# A nanobody against pyridoxamine 5'-phosphate oxidase

## The covered surface

The nanobody covers a patch of strand, helix and loop on pyridoxamine 5'-phosphate oxidase from a Chloroflexota bacterium, where aromatic side chains lie beside acidic ones. All structures and binding effects described here are computed, and none has been measured.

Target sequence: MNVISTEAQKRLETEQNIWMGSVRPDGRPHLAPIWFVWEAGKIYVSTDPKSVKAHNIQSNPRVVMALESGLKPVICEGSAETVSAPWPEEIIAAFLKKYEWDITKEEQYNQLIAITPDRWLVW

Starting nanobody: QVQLQESGGGLVQPGGSLRLSCAASGSISSAYRVGWYRQAPGKQREPVAISTYSGTLRYAEPVKGRFTISRDNAQNKVYLQMNSLKPEDTAVYYCWLELPPNGAESWGQGTQVTVSS

Folding the sequences together gives this model.
């Protein structure tokens, strides 16, 4: 696995949205923006369990994640998995710190997904 | 999508007070950041007062000590109490909230506040 720069890691910590690409059961791509946190070498998102991305990862865990800039891209290919409750305190704290959002009190966006990067696309 | 509607704007003399109200069509409880922005003629829209999920209140420097944001989560309303109004406060005031899970914004239609003698 290639190593991302310190600058890219700081952008993962501070930027508001990441694009999440996933694959539907029939092979069609899906792409949507979402709030995320970068913790312990993984990307975490909290989403609606009825969403397309949540269904997609059940049949195909492969995802691609990209920050918003096409001029200074930070892109990773990785694997997604649903995180079982109770959720790690550091992840809950990271969402609260970055977005002032308590994901433990969410009634709709209450599926926590961890993305483990396999490869960074650096240009 | 949560829809927002402001009321309470109008014409007021310098030194006067107004209370703006914003009615939301859905819950504004613990998952949202909510606030007020304003736009004076020929200027960009700017934040005035923001209430964060954690209950932190943030005010633009020109309005500190004069404006107070509050909210009633049970009634899904947000308020802006504006005291000691100055001509510089003349603007269209917009209610705003930021929605999970991607930060999509909802804006009201705006209410005019005019401070003039």

Numbering runs sequentially along each chain, without an antibody scheme. Initially, the binder's CDR2 meets target Glu100 and Asp102, while CDR3 lies along target Pro33, Ile34 and Trp35 and reaches Asn17, Trp101 and Tyr109. Every swap is made in the binder, starting from the running best.

## The CDR1 and CDR3 loops

The first candidate combines Ala31→Pro in CDR1 with Asn102→Pro in CDR3. Ala31 has no stable contact, whereas Asn102 touches target Pro33 and hydrogen-bonds through its backbone to target Asn17 and Trp35. Predicted target engagement is reduced, and the pair is dropped. No reliable pose emerges; proline's lack of a backbone NH may matter, but neither swap is isolated.

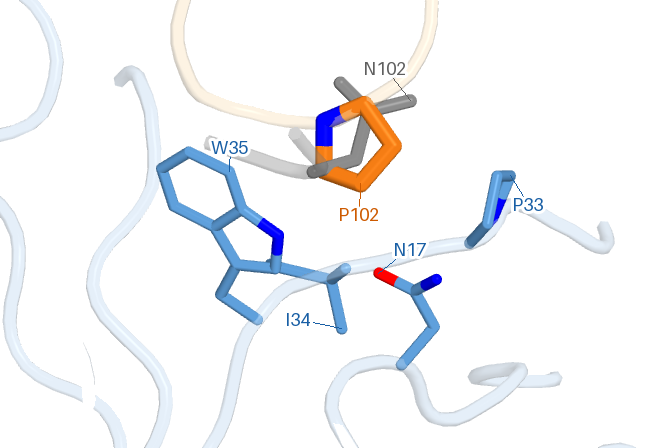
Binder Asn102→Pro beside target Asn17, Pro33, Ile34 and Trp35, with the old side chain gray, the new one orange and target residues blue. Each close-up shows one of several predicted models, with close polar atoms joined by dashes; some don't hold up in repeat predictions, and the text doesn't count them.

Ser30→Ala, at a CDR1 position without lasting contacts, is paired with Asn102→Asp at the same hydrogen-bonding site. This mutant's predicted binding is diminished, so the start is retained. Its placement is uncertain, leaving the cause open.

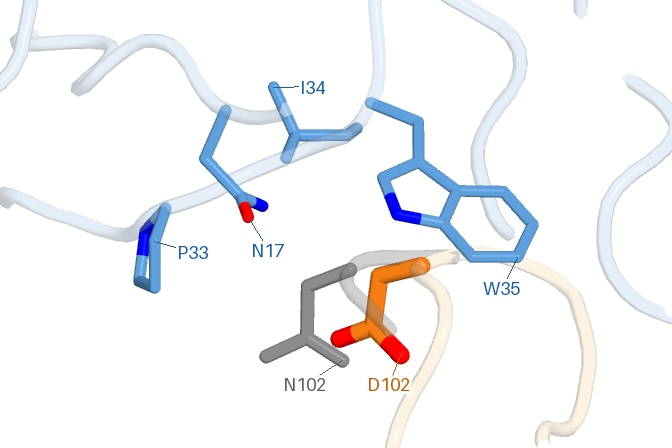
Binder Asn102→Asp, overlaid on the earlier pose, beside target Asn17, Pro33, Ile34 and Trp35.

Arg33→Lys changes a CDR1 residue that only grazes target Tyr99 and Glu100. The model says the swap strengthens the interface, making this the running best. Lysine forms a salt bridge with Glu100, which probably outweighs the lost contact between binder Tyr53 and target Asp102.

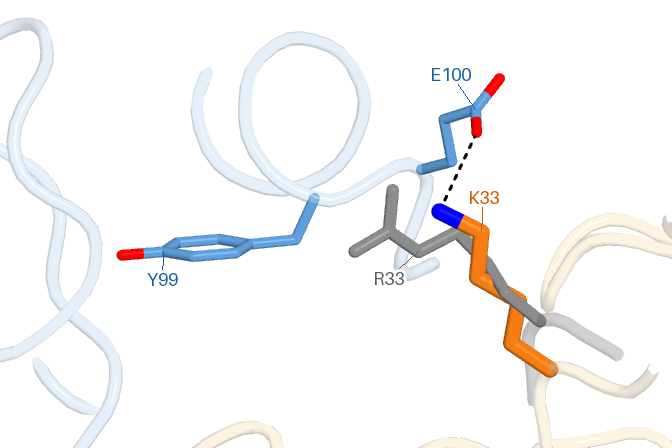
Binder Arg33→Lys beside target Tyr99 and Glu100.

Tyr32→Val replaces a CDR1 ring with no steady partner, while Asn102→Ser revisits the position bonded to target Asn17 and Trp35. On evaluation, the pair helps predicted binding and is carried forward. Valine nestles against target Trp35 and Trp101, and serine preserves the backbone bonds. Binder Ser30 gains a hydrogen bond to target Glu106 and contact with Tyr109, and binder Tyr53 regains target Asp102. The hydrophobic fit is a plausible cause, though credit cannot be divided.

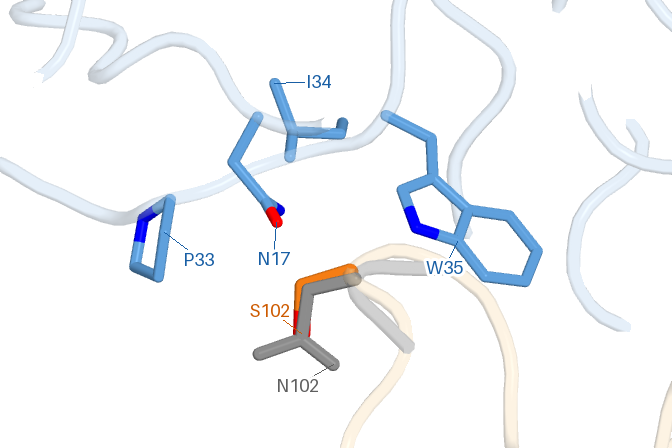
Binder Asn102→Ser beside target Asn17, Pro33, Ile34 and Trp35.

Ser102→Pro alters that backbone-bonded position alone. The computed verdict is greatly reduced binding, and serine stays. Proline touches target Asn17, Pro33, Ile34 and Trp35 but makes no hydrogen bonds, and binder Pro101 loses both its Ile34 contact and its backbone bond to Trp35. The missing NH and constrained backbone probably disrupt the pairing.

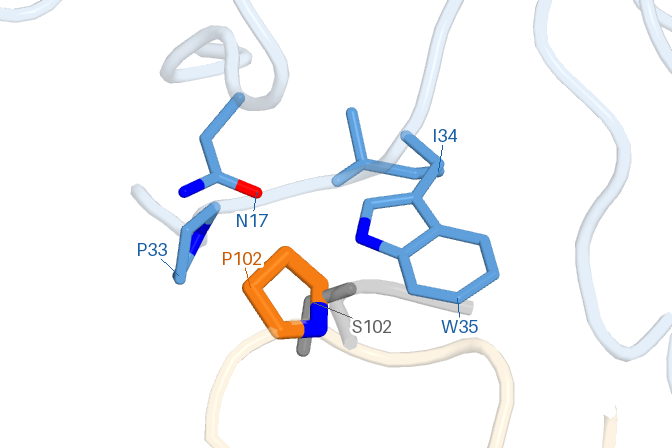
Binder Ser102→Pro beside target Asn17, Pro33, Ile34 and Trp35.

Val32→Leu lengthens the side chain resting on target Trp35 and Trp101. Modelled engagement falls below the running best, so valine remains. Leucine reaches both rings, but binder Ser30 loses target Glu106 and Tyr109, and binder Tyr53 loses Trp101. The extra bulk may displace its neighbours.

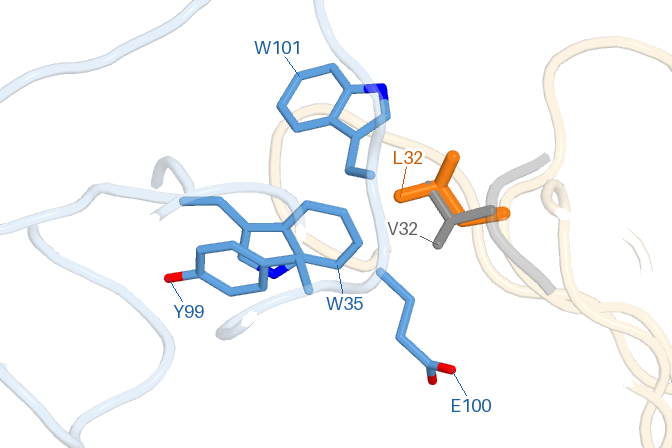
Binder Val32→Leu beside target Trp35, Tyr99, Glu100 and Trp101.

Pro100→Thr changes the CDR3 residue lying against target Trp35, Trp101 and Tyr109. The mutant's expected binding is sharply diminished, and it is discarded. No dependable pose is found. Proline plausibly supplies both loop rigidity and a nonpolar face for these rings.

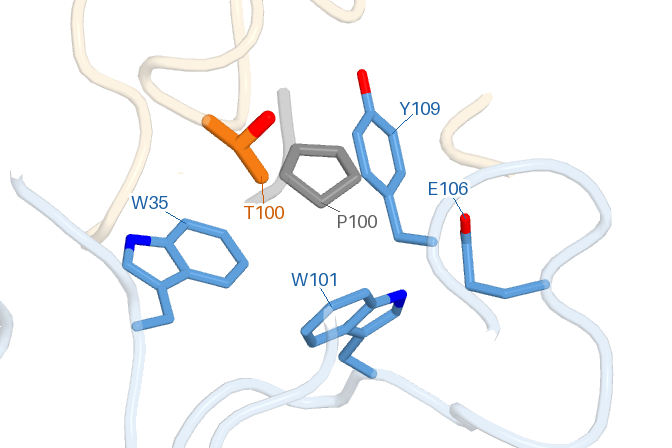
Binder Pro100→Thr beside target Trp35, Trp101, Glu106 and Tyr109.

## CDR2 and the surrounding contacts

Tyr53→His alters a CDR2 residue that now touches target Trp101, Asp102 and Lys105 and hydrogen-bonds to Glu106 and the Lys105–Glu106 backbone. The model indicates a stronger interface, and histidine joins the running best. It keeps the packing but bonds to the Asp102 backbone instead, suggesting that a shorter polar ring suits this loop.

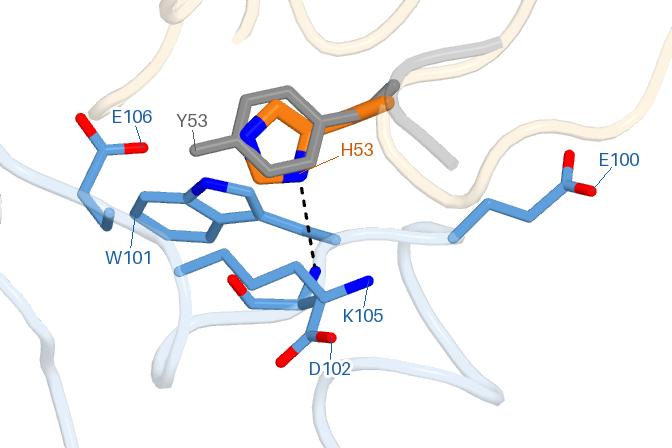
Binder Tyr53→His beside target Glu100, Trp101, Asp102, Lys105 and Glu106.

Val32→Phe puts a ring where valine meets target Trp35 and Trp101. When evaluated, it hurts predicted binding severely and is rejected. Phenylalanine finds no stable contact, and binder Ser30 again loses its partners. Binder His53 gains target Trp35 but gives up its Asp102 backbone bond. The ring is probably too large.

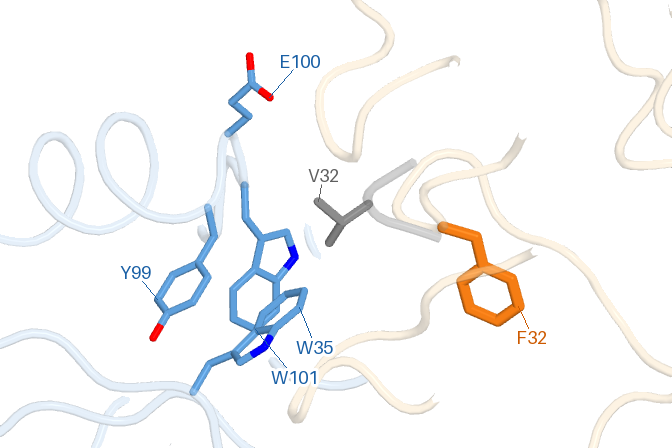
Binder Val32→Phe beside target Trp35, Tyr99, Glu100 and Trp101.

Arg58→His in CDR2 comes with Glu98→Tyr and Pro100→Ile in CDR3. Arg58 forms a salt bridge with target Glu100, Glu98 touches target Trp35, and Pro100 meets the aromatic cluster. The predicted verdict is much poorer binding, so none is kept. Histidine makes only a hydrogen bond to Glu100, and isoleucine holds Trp101 and Tyr109 but loses Trp35. Tyrosine keeps Trp35 and bonds to target Gln16. Losing the salt bridge or the proline could each be responsible.

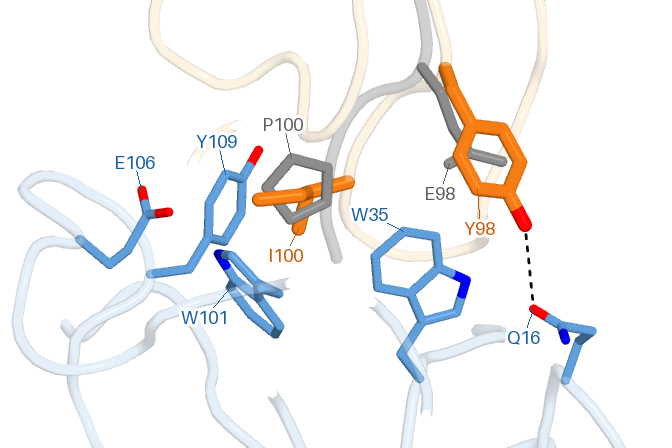
Binder Pro100→Ile and Glu98→Tyr beside target Gln16, Trp35, Trp101, Glu106 and Tyr109.

His53→Tyr and Ser102→Asn restore starting residues at positions bonded, respectively, to target Asp102 and to target Asn17 and Trp35. Computed engagement is reduced, and the running best stands. Tyrosine bonds to the target's Lys105 backbone instead, asparagine keeps its backbone bonds but leaves target Pro33, and binder Ser30 loses target Tyr109. The earlier comparison at position 53 makes tyrosine the likelier cause.

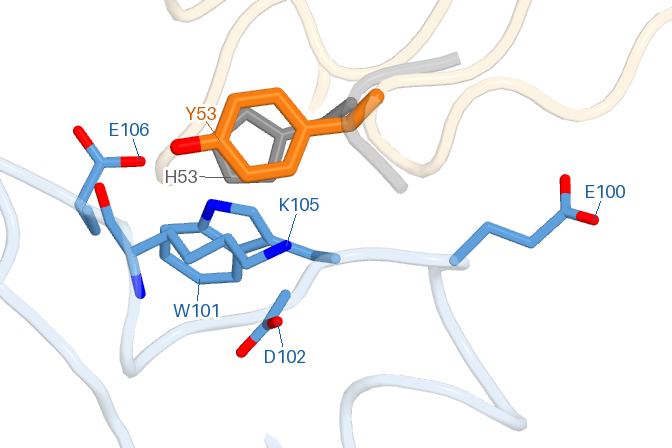
Binder His53→Tyr beside target Glu100, Trp101, Asp102, Lys105 and Glu106.

The next candidate joins Ser54→Leu, Glu98→Gln and Ser102→Asn. Ser54 in CDR2 brushes target Leu96 and Glu100, Glu98 touches target Trp35, and Ser102 makes the backbone bonds. Predicted binding is enhanced, and all three swaps are adopted. Leucine settles against Leu96 and Glu100, glutamine keeps Trp35, and asparagine keeps the bonds. Binder His53 gains a bond to the Glu100 backbone, although binder Ser30 loses its contacts and binder Pro100 leaves Trp35. Added packing or one less negative charge near an acidic surface may help.

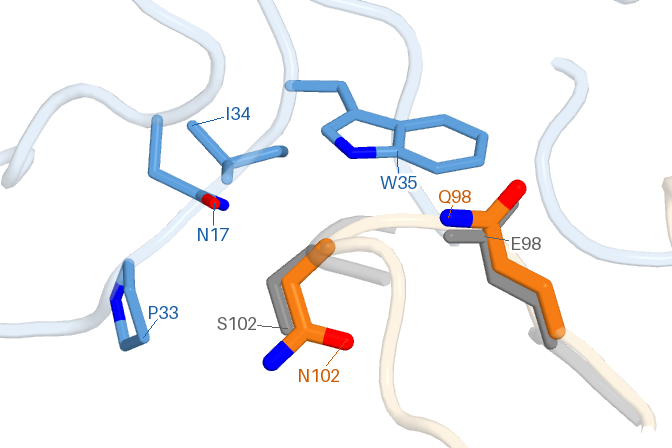
Binder Ser102→Asn and Glu98→Gln beside target Asn17, Pro33, Ile34 and Trp35.

Leu54→Thr shortens the residue against target Leu96 and Glu100. The model leaves interface strength about the same, and leucine stays. Threonine only skims these residues and target Asp102, and binder His53 loses its Glu100 backbone bond. Leucine's packing therefore seems unlikely to explain the preceding gain alone.

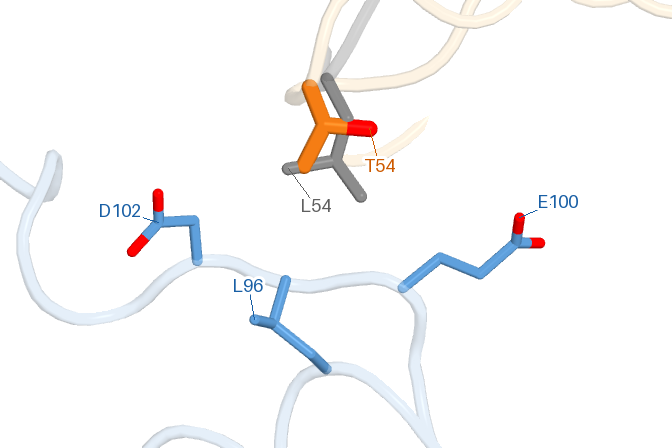
Binder Leu54→Thr beside target Leu96, Glu100 and Asp102.

## Contacts around the tryptophans and acidic loop

His53→Tyr, Leu99→Glu and Asn102→Pro are combined. His53 bonds to the target's Glu100 and Asp102 backbone, Leu99 in CDR3 grazes target Trp35, and Asn102 bonds to target Asn17 and Trp35. Evaluation predicts that the set badly hurts binding, and it is dropped. Tyrosine retains only target Trp101, glutamate brushes target Trp35, Gln108 and Tyr109, and proline scarcely reaches target Pro33. Binder Pro100 regains Trp35, but binder Pro101 loses its backbone bond there. The lost hydrogen bonds are a likely cause, though no swap is isolated.

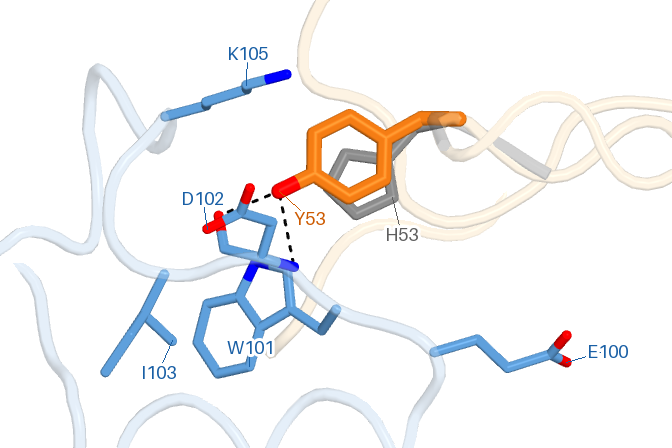
Binder His53→Tyr beside target Glu100, Trp101, Asp102, Ile103 and Lys105.

His53→Arg changes that backbone-bonding histidine, which also touches target Trp101 and Asp102. The computed verdict is essentially unchanged binding, so histidine remains. Arginine trades those contacts for a salt bridge with target Glu106, apparently an even exchange.

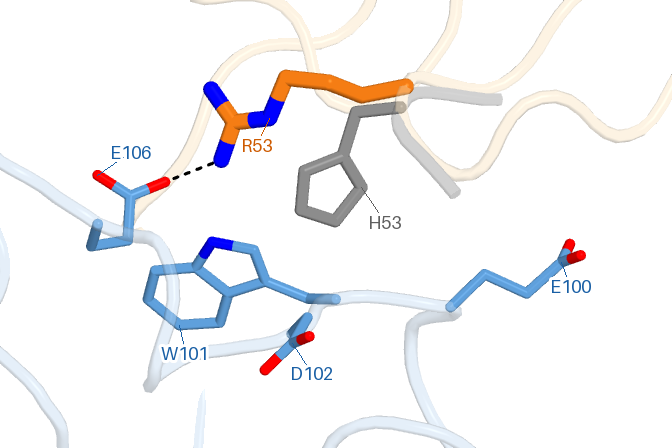
Binder His53→Arg beside target Glu100, Trp101, Asp102 and Glu106.

Gly103→Leu adds a side chain where CDR3 lightly touches target Trp35. Predicted engagement drops steeply, and glycine is retained. The complex cannot be placed reliably; the loop may need glycine's small size or backbone freedom.

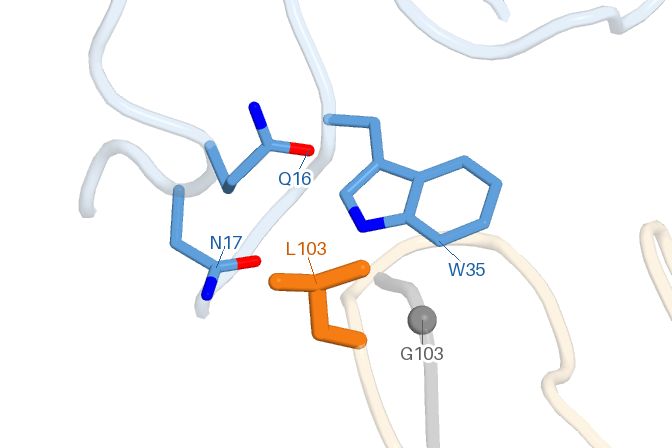
Binder Gly103→Leu beside target Gln16, Asn17 and Trp35.

Val32→Phe returns on the present running best, where valine still contacts target Trp35 and Trp101. The mutant's modelled binding is greatly diminished, and valine stays. Phenylalanine now touches both rings and target Glu100, and binder Asn102 regains target Pro33. However, binder Lys33 loses its packing against Glu100 and binder His53 its backbone bond there, again suggesting crowding.

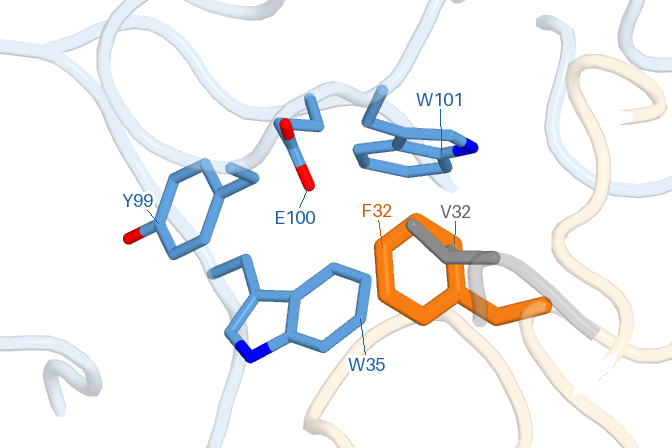
Binder Val32→Phe beside target Trp35, Tyr99, Glu100 and Trp101.

## What the target favors

The overall best carries Tyr32→Val, Arg33→Lys, Tyr53→His, Ser54→Leu and Glu98→Gln. It is predicted to bind far better than the start, with a confidently modelled interface.

Final nanobody: QVQLQESGGGLVQPGGSLRLSCAASGSISSAVKVGWYRQAPGKQREPVAISTHLGTLRYAEPVKGRFTISRDNAQNKVYLQMNSLKPEDTAVYYCWLQLPPNGAESWGQGTQVTVSS

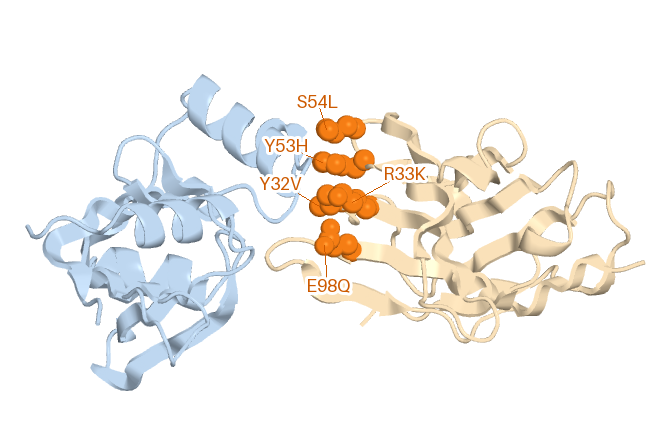
The final complex, with the target pale blue, the binder pale orange and side chains that differ from the start as orange spheres.

Against target Trp35, Trp101 and Tyr109, the predictions favor compact nonpolar residues: valine at binder position 32 and proline at 100. Binder Pro101 and either asparagine or serine at 102 sustain the backbone hydrogen bonds around target Trp35 and Asn17, with glycine preferred at 103.

On the acidic side, they favor binder Lys33, alongside the retained Arg58, to pair with target Glu100, and histidine or arginine at binder position 53. Position 54 accepts leucine or threonine, while Gln98 fits without a separately established benefit. The predictions argue against bulk at binder positions 32 and 103, replacing Pro100, tyrosine at 53 and proline at 102.